# Fitting a minibinder to a DUF2493 domain-containing protein

A surface rich in arginine and lysine invites an acidic partner, but charged side chains give up favorable contact with water when they are buried. This site, on a DUF2493 domain-containing protein from Mycosphaerellaceae, mixes such basic residues with aromatic and aliphatic ones, so a binder must balance charge pairing against nonpolar packing.

Target sequence: MESPATSKPPSRMAFISGHIDLTEASFLTHYQAAIDKAIRENEHFILSNAGGADTLARQYLLAHGVHPSRITIWNHTPPERRKRDANATMRSIDESRTGEATLDSYRKQGLNVKVINGWHTERDAAMTAASDYDVLWVRPDEETKALYGEKYRPGRVSGTRKNKNRREEAANRG

Starting binder, 82 residues in three helices: QKSFDYLSDIRDFLDFNEEEISEFAESGSSSGGLSEDDLFNDLADEFEVYFKVRRPNKEFTEEMRKEFIEFAKEEYELFKKQ

Predicted structure:
Amino acid sequence: MESPATSKPPSRMAFISGHIDLTEASFLTHYQAAIDKAIRENEHFILSNAGGADTLARQYLLAHGVHPSRITIWNHTPPERRKRDANATMRSIDESRTGEATLDSYRKQGLNVKVINGWHTERDAAMTAASDYDVLWVRPDEETKALYGEKYRPGRVSGTRKNKNRREEAANRG
Amino acid sequence: QKSFDYLSDIRDFLDFNEEEISEFAESGSSSGGLSEDDLFNDLADEFEVYFKVRRPNKEFTEEMRKEFIEFAKEEYELFKKQ
């Protein structure tokens, strides 16, 4: 027997994150193998409700038979800003309703939903703390330069890079 | 509906870039002397690249650029009031 059903070992928690402009081809290239391994090992997943990598990963997990209870969608809500947006007229109202309706839809599908009071950076830090490892791909600088051309801004640190650095920093403390 | 997909793209982009917007609002414009218009045009240029990557078969129009800037201004004004 390979392992005793690891009847006690807690399932690991994978934090899937990545670029909001990630293509499906890049997702398959950089994420699929690690996610497939995590699926086979009955692991749990956390991710945000952003576009790109997060959406592709959520869709992939569900399409590959991962029970929704193994998936937690994290969102954030800055307290004062969200209150004022709820009273706004115009596009902000539409954005608020679309976000809330989306979270309710996730709950109806059986997904876990967690909302952090704060900004998205605070949410990402909490997700690193609540998980065991990352599944992510940081676009190399050369690819970023090619993608942005003259709009490339040197020195900008992507949210994906920040998540990777945060994990590495935590590991060094440990 | 198409407009919901597009608005979701704008929301994701603004959320992902909220640190830059908040830093600009907190510093009293910019550390380099950039105007608010420079901020919004820079964000719109970046959103255009983001949009073209996610929607390679769709045209990015001047109307879409104007709509994005309106959303970005709303987000910026919320930060300025903190």

All structures and effects are computed, not measured, and come from comparing predicted interfaces. Each variant swaps binder residues in the parent, the best design so far, and is judged against it.

## Helix 1 and its neighbors

Q: What happens with R11P in helix 1 and F71T in helix 3?

A: Predicted binding is weaker, and the variant has no reliable placement on the target. R11 sits near the like-charged target R82, while F71 has no consistent partner. Proline may disrupt the helix, but the two effects cannot be separated.

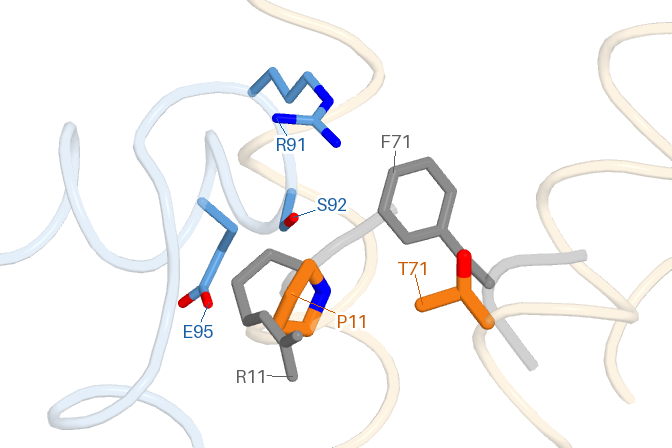
R11P and F71T with target R91, S92 and E95; close-ups show old side chains in gray, new ones in orange and target residues in blue. In every panel, a dashed line is a polar contact in that particular model; a bond that most other predictions lack is treated as absent in the text.

Q: How does E18I, in helix 1, fare alone?

A: It is predicted to bind far better and becomes the parent. The glutamate hydrogen-bonds to target H76 and the H120 backbone and lies against W119 and H120. Isoleucine keeps only W119, whose ring plausibly suits a nonpolar neighbor better than a charge. The pose also shifts: binder R11 and D15 gain salt bridges to target D85 and R81, while binder E19 and E20 lose theirs.

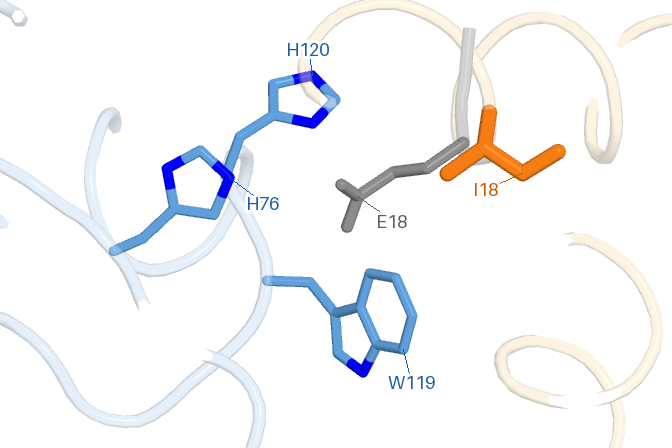
E18I with target H76, W119 and H120.

Q: What about R11D, together with E46Q in helix 2?

A: The modelled interaction gets weaker. R11 bridges to target D85, despite the like charges of R81 and R84 nearby, whereas aspartate only grazes S96 and R97. Binder Q46 still rests on target Y148 and R156 but lacks the glutamate's salt bridge to R156. Either lost pairing could matter, even though binder D42 picks up R156.

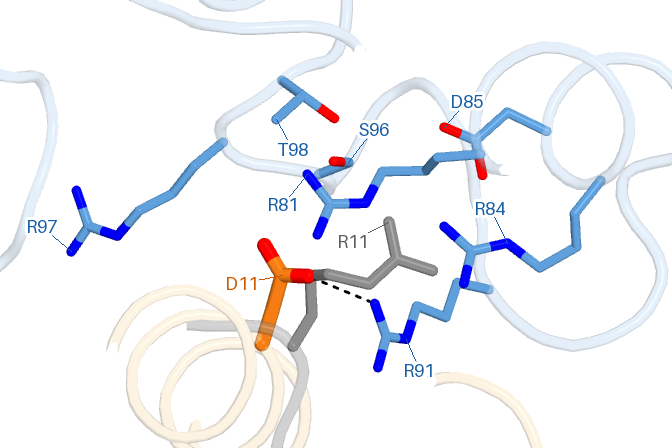
R11D with target R81, R84, D85, S96 and R97.

Q: How do D12I in helix 1 and F79Y in helix 3 compare with the parent?

A: Predicted binding is essentially unchanged, and the parent stays. Position 12 trades a salt bridge with target R97 for packing on A50, and tyrosine meets target W119 as phenylalanine does. Both swaps may be tolerated, or their effects may cancel.

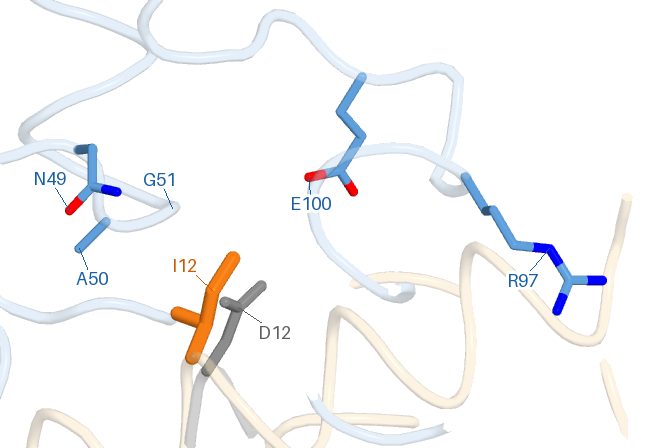
D12I with target A50, G51 and R97.

## Around target Y148, W119 and K162

Q: What follows from L7A in helix 1 and D45W in helix 2?

A: Predicted binding is much reduced. Position 7 only skims the target with either side chain. Tryptophan at 45 lies against target Y148 and K151 but gives up the aspartate's salt bridge to R153. This basic patch may prefer an acid to a large ring, though alanine could also weaken the binder's own packing.

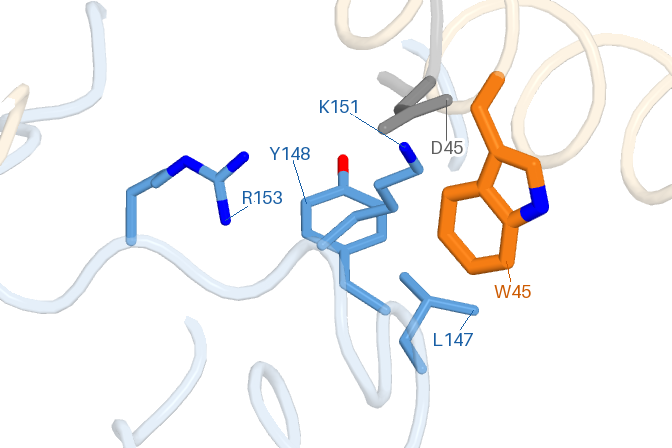
D45W with target L147, Y148, K151 and R153.

Q: What does L78Y do in helix 3?

A: This variant is predicted to bind far worse, and its position on the target becomes uncertain. The leucine nestles among target E80, R81, R84 and W119. The swap is the sole change, suggesting that a longer, rigid ring with a hydroxyl fits this spot poorly.

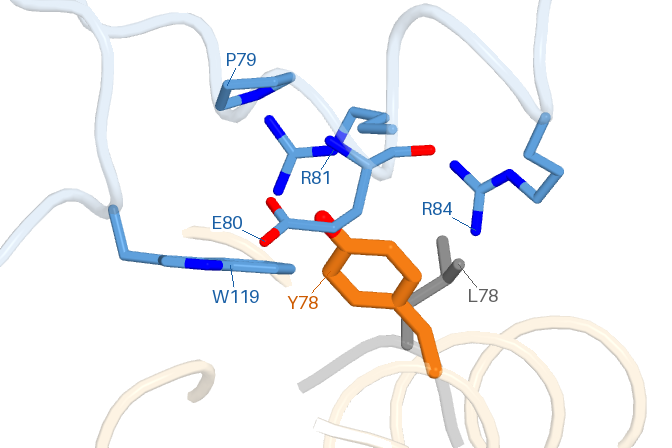
L78Y laid onto the parent's pose, with target E80, R81, R84 and W119.

Q: And E20T in helix 1 with V49M in helix 2?

A: Predicted binding is far weaker, with no dependable docking. In the parent, E20 hydrogen-bonds to target H120 and pairs with K162, while V49 sits against target L147 and Y148. Threonine lacks the glutamate's reach and charge, and methionine may crowd the valine's place.

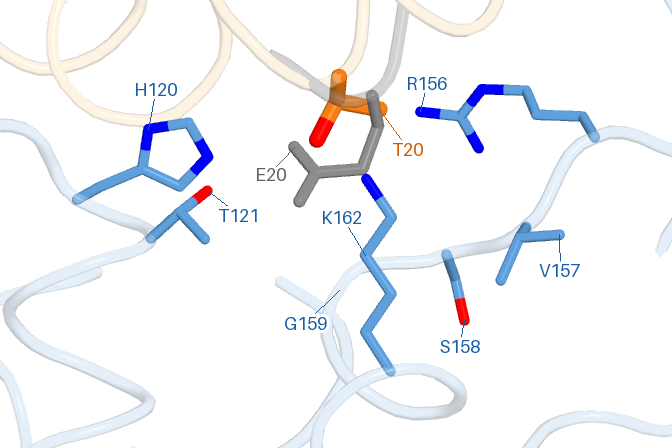
E20T with target H120, T121, G159 and K162.

Q: What comes of R11K, paired with E75P in helix 3?

A: The modelled interaction gets much weaker, and no pose is trustworthy. Lysine keeps the charge with which R11 meets target D85, though not its shape. Proline removes the salt bridges from binder E75 to target R81 and R84 and may kink helix 3, a plausible but unisolated cause.

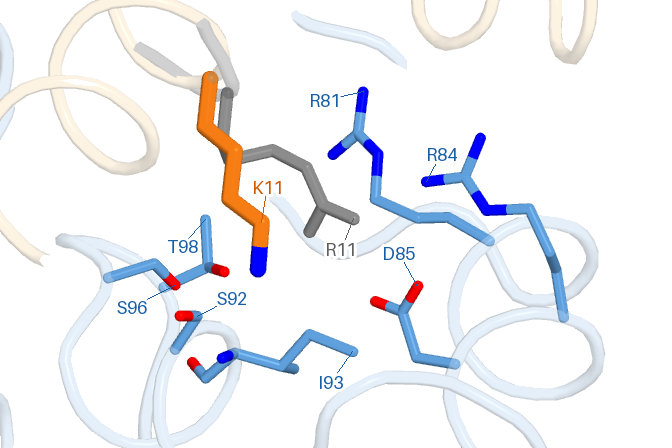
R11K laid onto the parent's pose, with target R81, R84 and D85.

Q: How does the binder respond to E48M in helix 2 and E74W in helix 3?

A: Predicted binding is sharply reduced. Methionine drops the salt bridge to target K151 and finds no lasting partner. Where E74 only brushes target R84, tryptophan spreads over R84, N87 and M90. Elsewhere, binder R11 loses target D85, so the added packing may not repay the lost charge pairs.

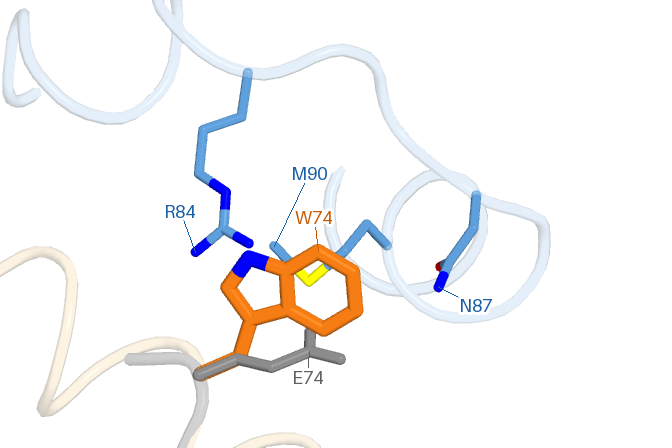
E74W with target R84, N87 and M90.

## Along target I20, I93 and R97

Q: What is the effect of F16L and I18V, both in helix 1?

A: The pair is predicted to bind much worse, and the model cannot place it with confidence. F16 contacts target I20, A50, H76, H120 and R123, and I18 meets target W119. Both replacements are smaller and nonpolar. Valine may fall short of the tryptophan, but neither swap is tested alone.

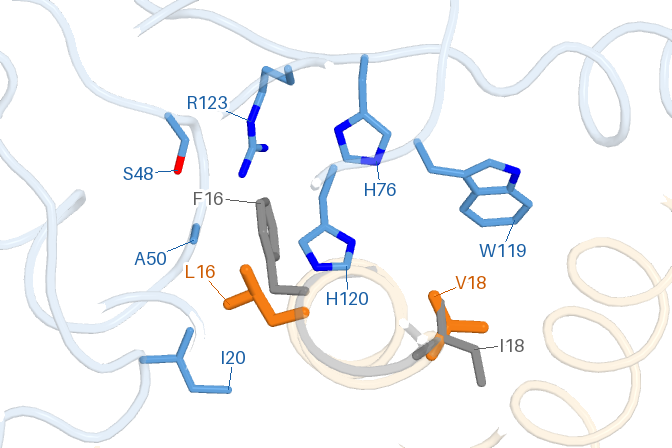
F16L and I18V with target I20, A50, H76, W119, H120 and R123.

Q: Where do F4I in helix 1 and D42A in helix 2 lead?

A: Predicted binding is improved, and both swaps pass into the new parent. F4 lies on target R91, while isoleucine makes only glancing contact with R97. Alanine at 42 stays against target R153 without the salt bridge. Binder F16 and F71 gain packing on target S48 and R91, respectively, but the contacts do not clearly explain the improvement.

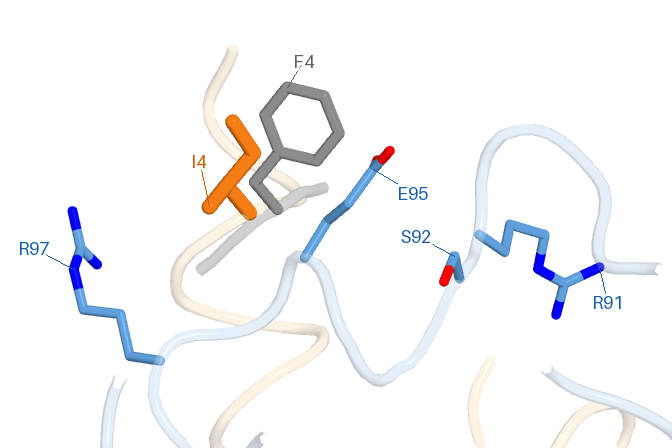
F4I with target R91, S92, E95 and R97.

Q: What do S8Y and F16N do to helix 1's interface?

A: The modelled interaction gets stronger, and this variant takes over as parent. S8 scarcely reaches target T98, whereas tyrosine packs against I93 and hydrogen-bonds to S96, using both ring and hydroxyl. Asparagine at 16 retains only target I20 from the phenylalanine's broad footprint. The tyrosine is an appealing explanation, but the gain belongs to the pair.

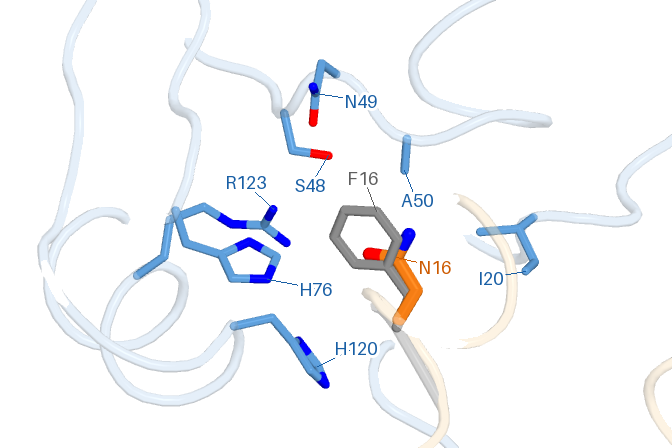
F16N with target I20, S48, A50, H76, H120 and R123.

Q: What about Y8F and D12K in the same helix?

A: Predicted binding is weaker. Lacking a hydroxyl, phenylalanine loses the bond to target S96 and lies on R97 and T98 instead of I93. D12 pairs with target R97 and bonds to the G51 backbone, while lysine bonds to the N49 backbone instead. Since D12I shows no net cost in its variant, the missing hydroxyl or the added positive charge may matter more than the lost bridge.

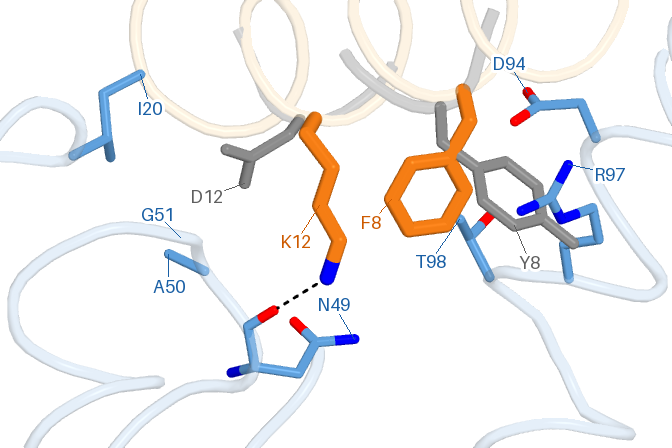
D12K and Y8F with target N49, G51, R97 and T98.

## Charge pairs on helices 1 and 2

Q: How does R11K fare alongside D45Y?

A: Predicted binding is greatly reduced, leaving no credible pose. In this parent, R11 rests on target I93 and pairs with D94, and D45 pairs with target R153. Lysine may not reproduce the arginine's geometry, and tyrosine cannot supply the aspartate's charge.

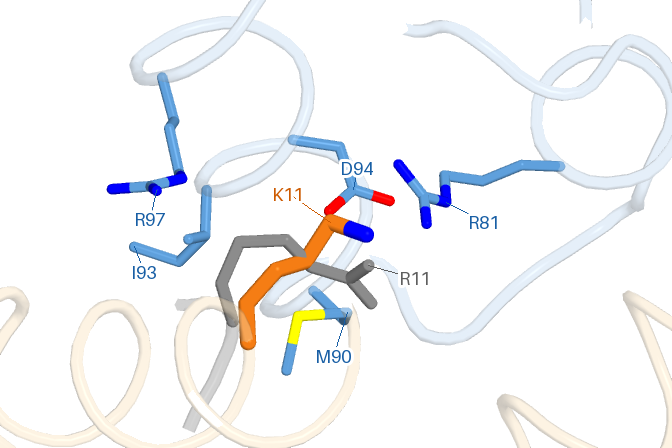
R11K laid onto the parent's pose, with target R81, I93, D94 and R97.

Q: What happens with E20H and D45Q?

A: The variant is predicted to bind far worse, with its placement unresolved. E20 hydrogen-bonds to target H120 and T121 and bridges to K162, while D45 bridges to target R153. Both replacements are polar but neither is negative, which suggests that polarity alone is not enough for at least one of these positions.

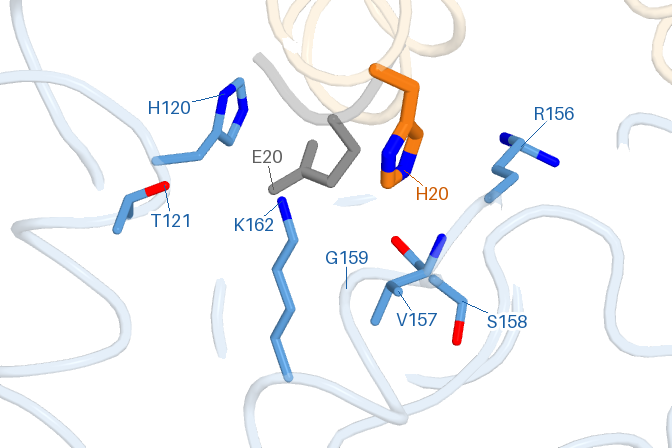
E20H with target H120, T121, G159 and K162.

## What this target wants

The best design carries F4I, S8Y, F16N, E18I and D42A. It has a confidently modelled interface and is predicted to bind far better than the start.

Its sequence: QKSIDYLYDIRDFLDNNIEEISEFAESGSSSGGLSEDDLFNALADEFEVYFKVRRPNKEFTEEMRKEFIEFAKEEYELFKKQ

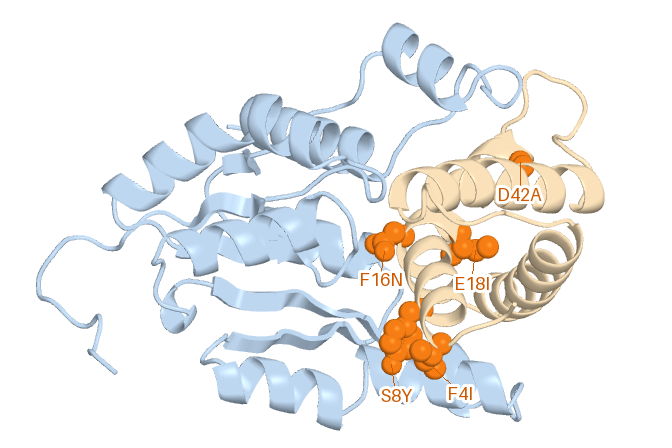
The final complex, with the target pale blue, the binder pale orange and side chains that differ from the start as orange spheres.

The predictions favor aliphatic side chains beside target W119: isoleucine over glutamate at binder position 18, and leucine over tyrosine at 78. These preferences are the clearest, since each rests on a single swap.

Paired swaps give more tentative support to binder Y8 against target I93 and S96, and to binder R11 near target D94. They also favor acids facing basic residues, with binder E20, D45, E46, E48 and E75 meeting target K162, R153, R156, K151 and R81, respectively. Not every salt bridge appears necessary, as the variants with D12I and D42A show, and position 16 need not be aromatic when Y8 is present.

The predictions argue against proline in these helices, shortening or reversing the charged side chain at binder position 11, and trading the acids at 20 and 45 for neutral residues, even when a large ring adds packing.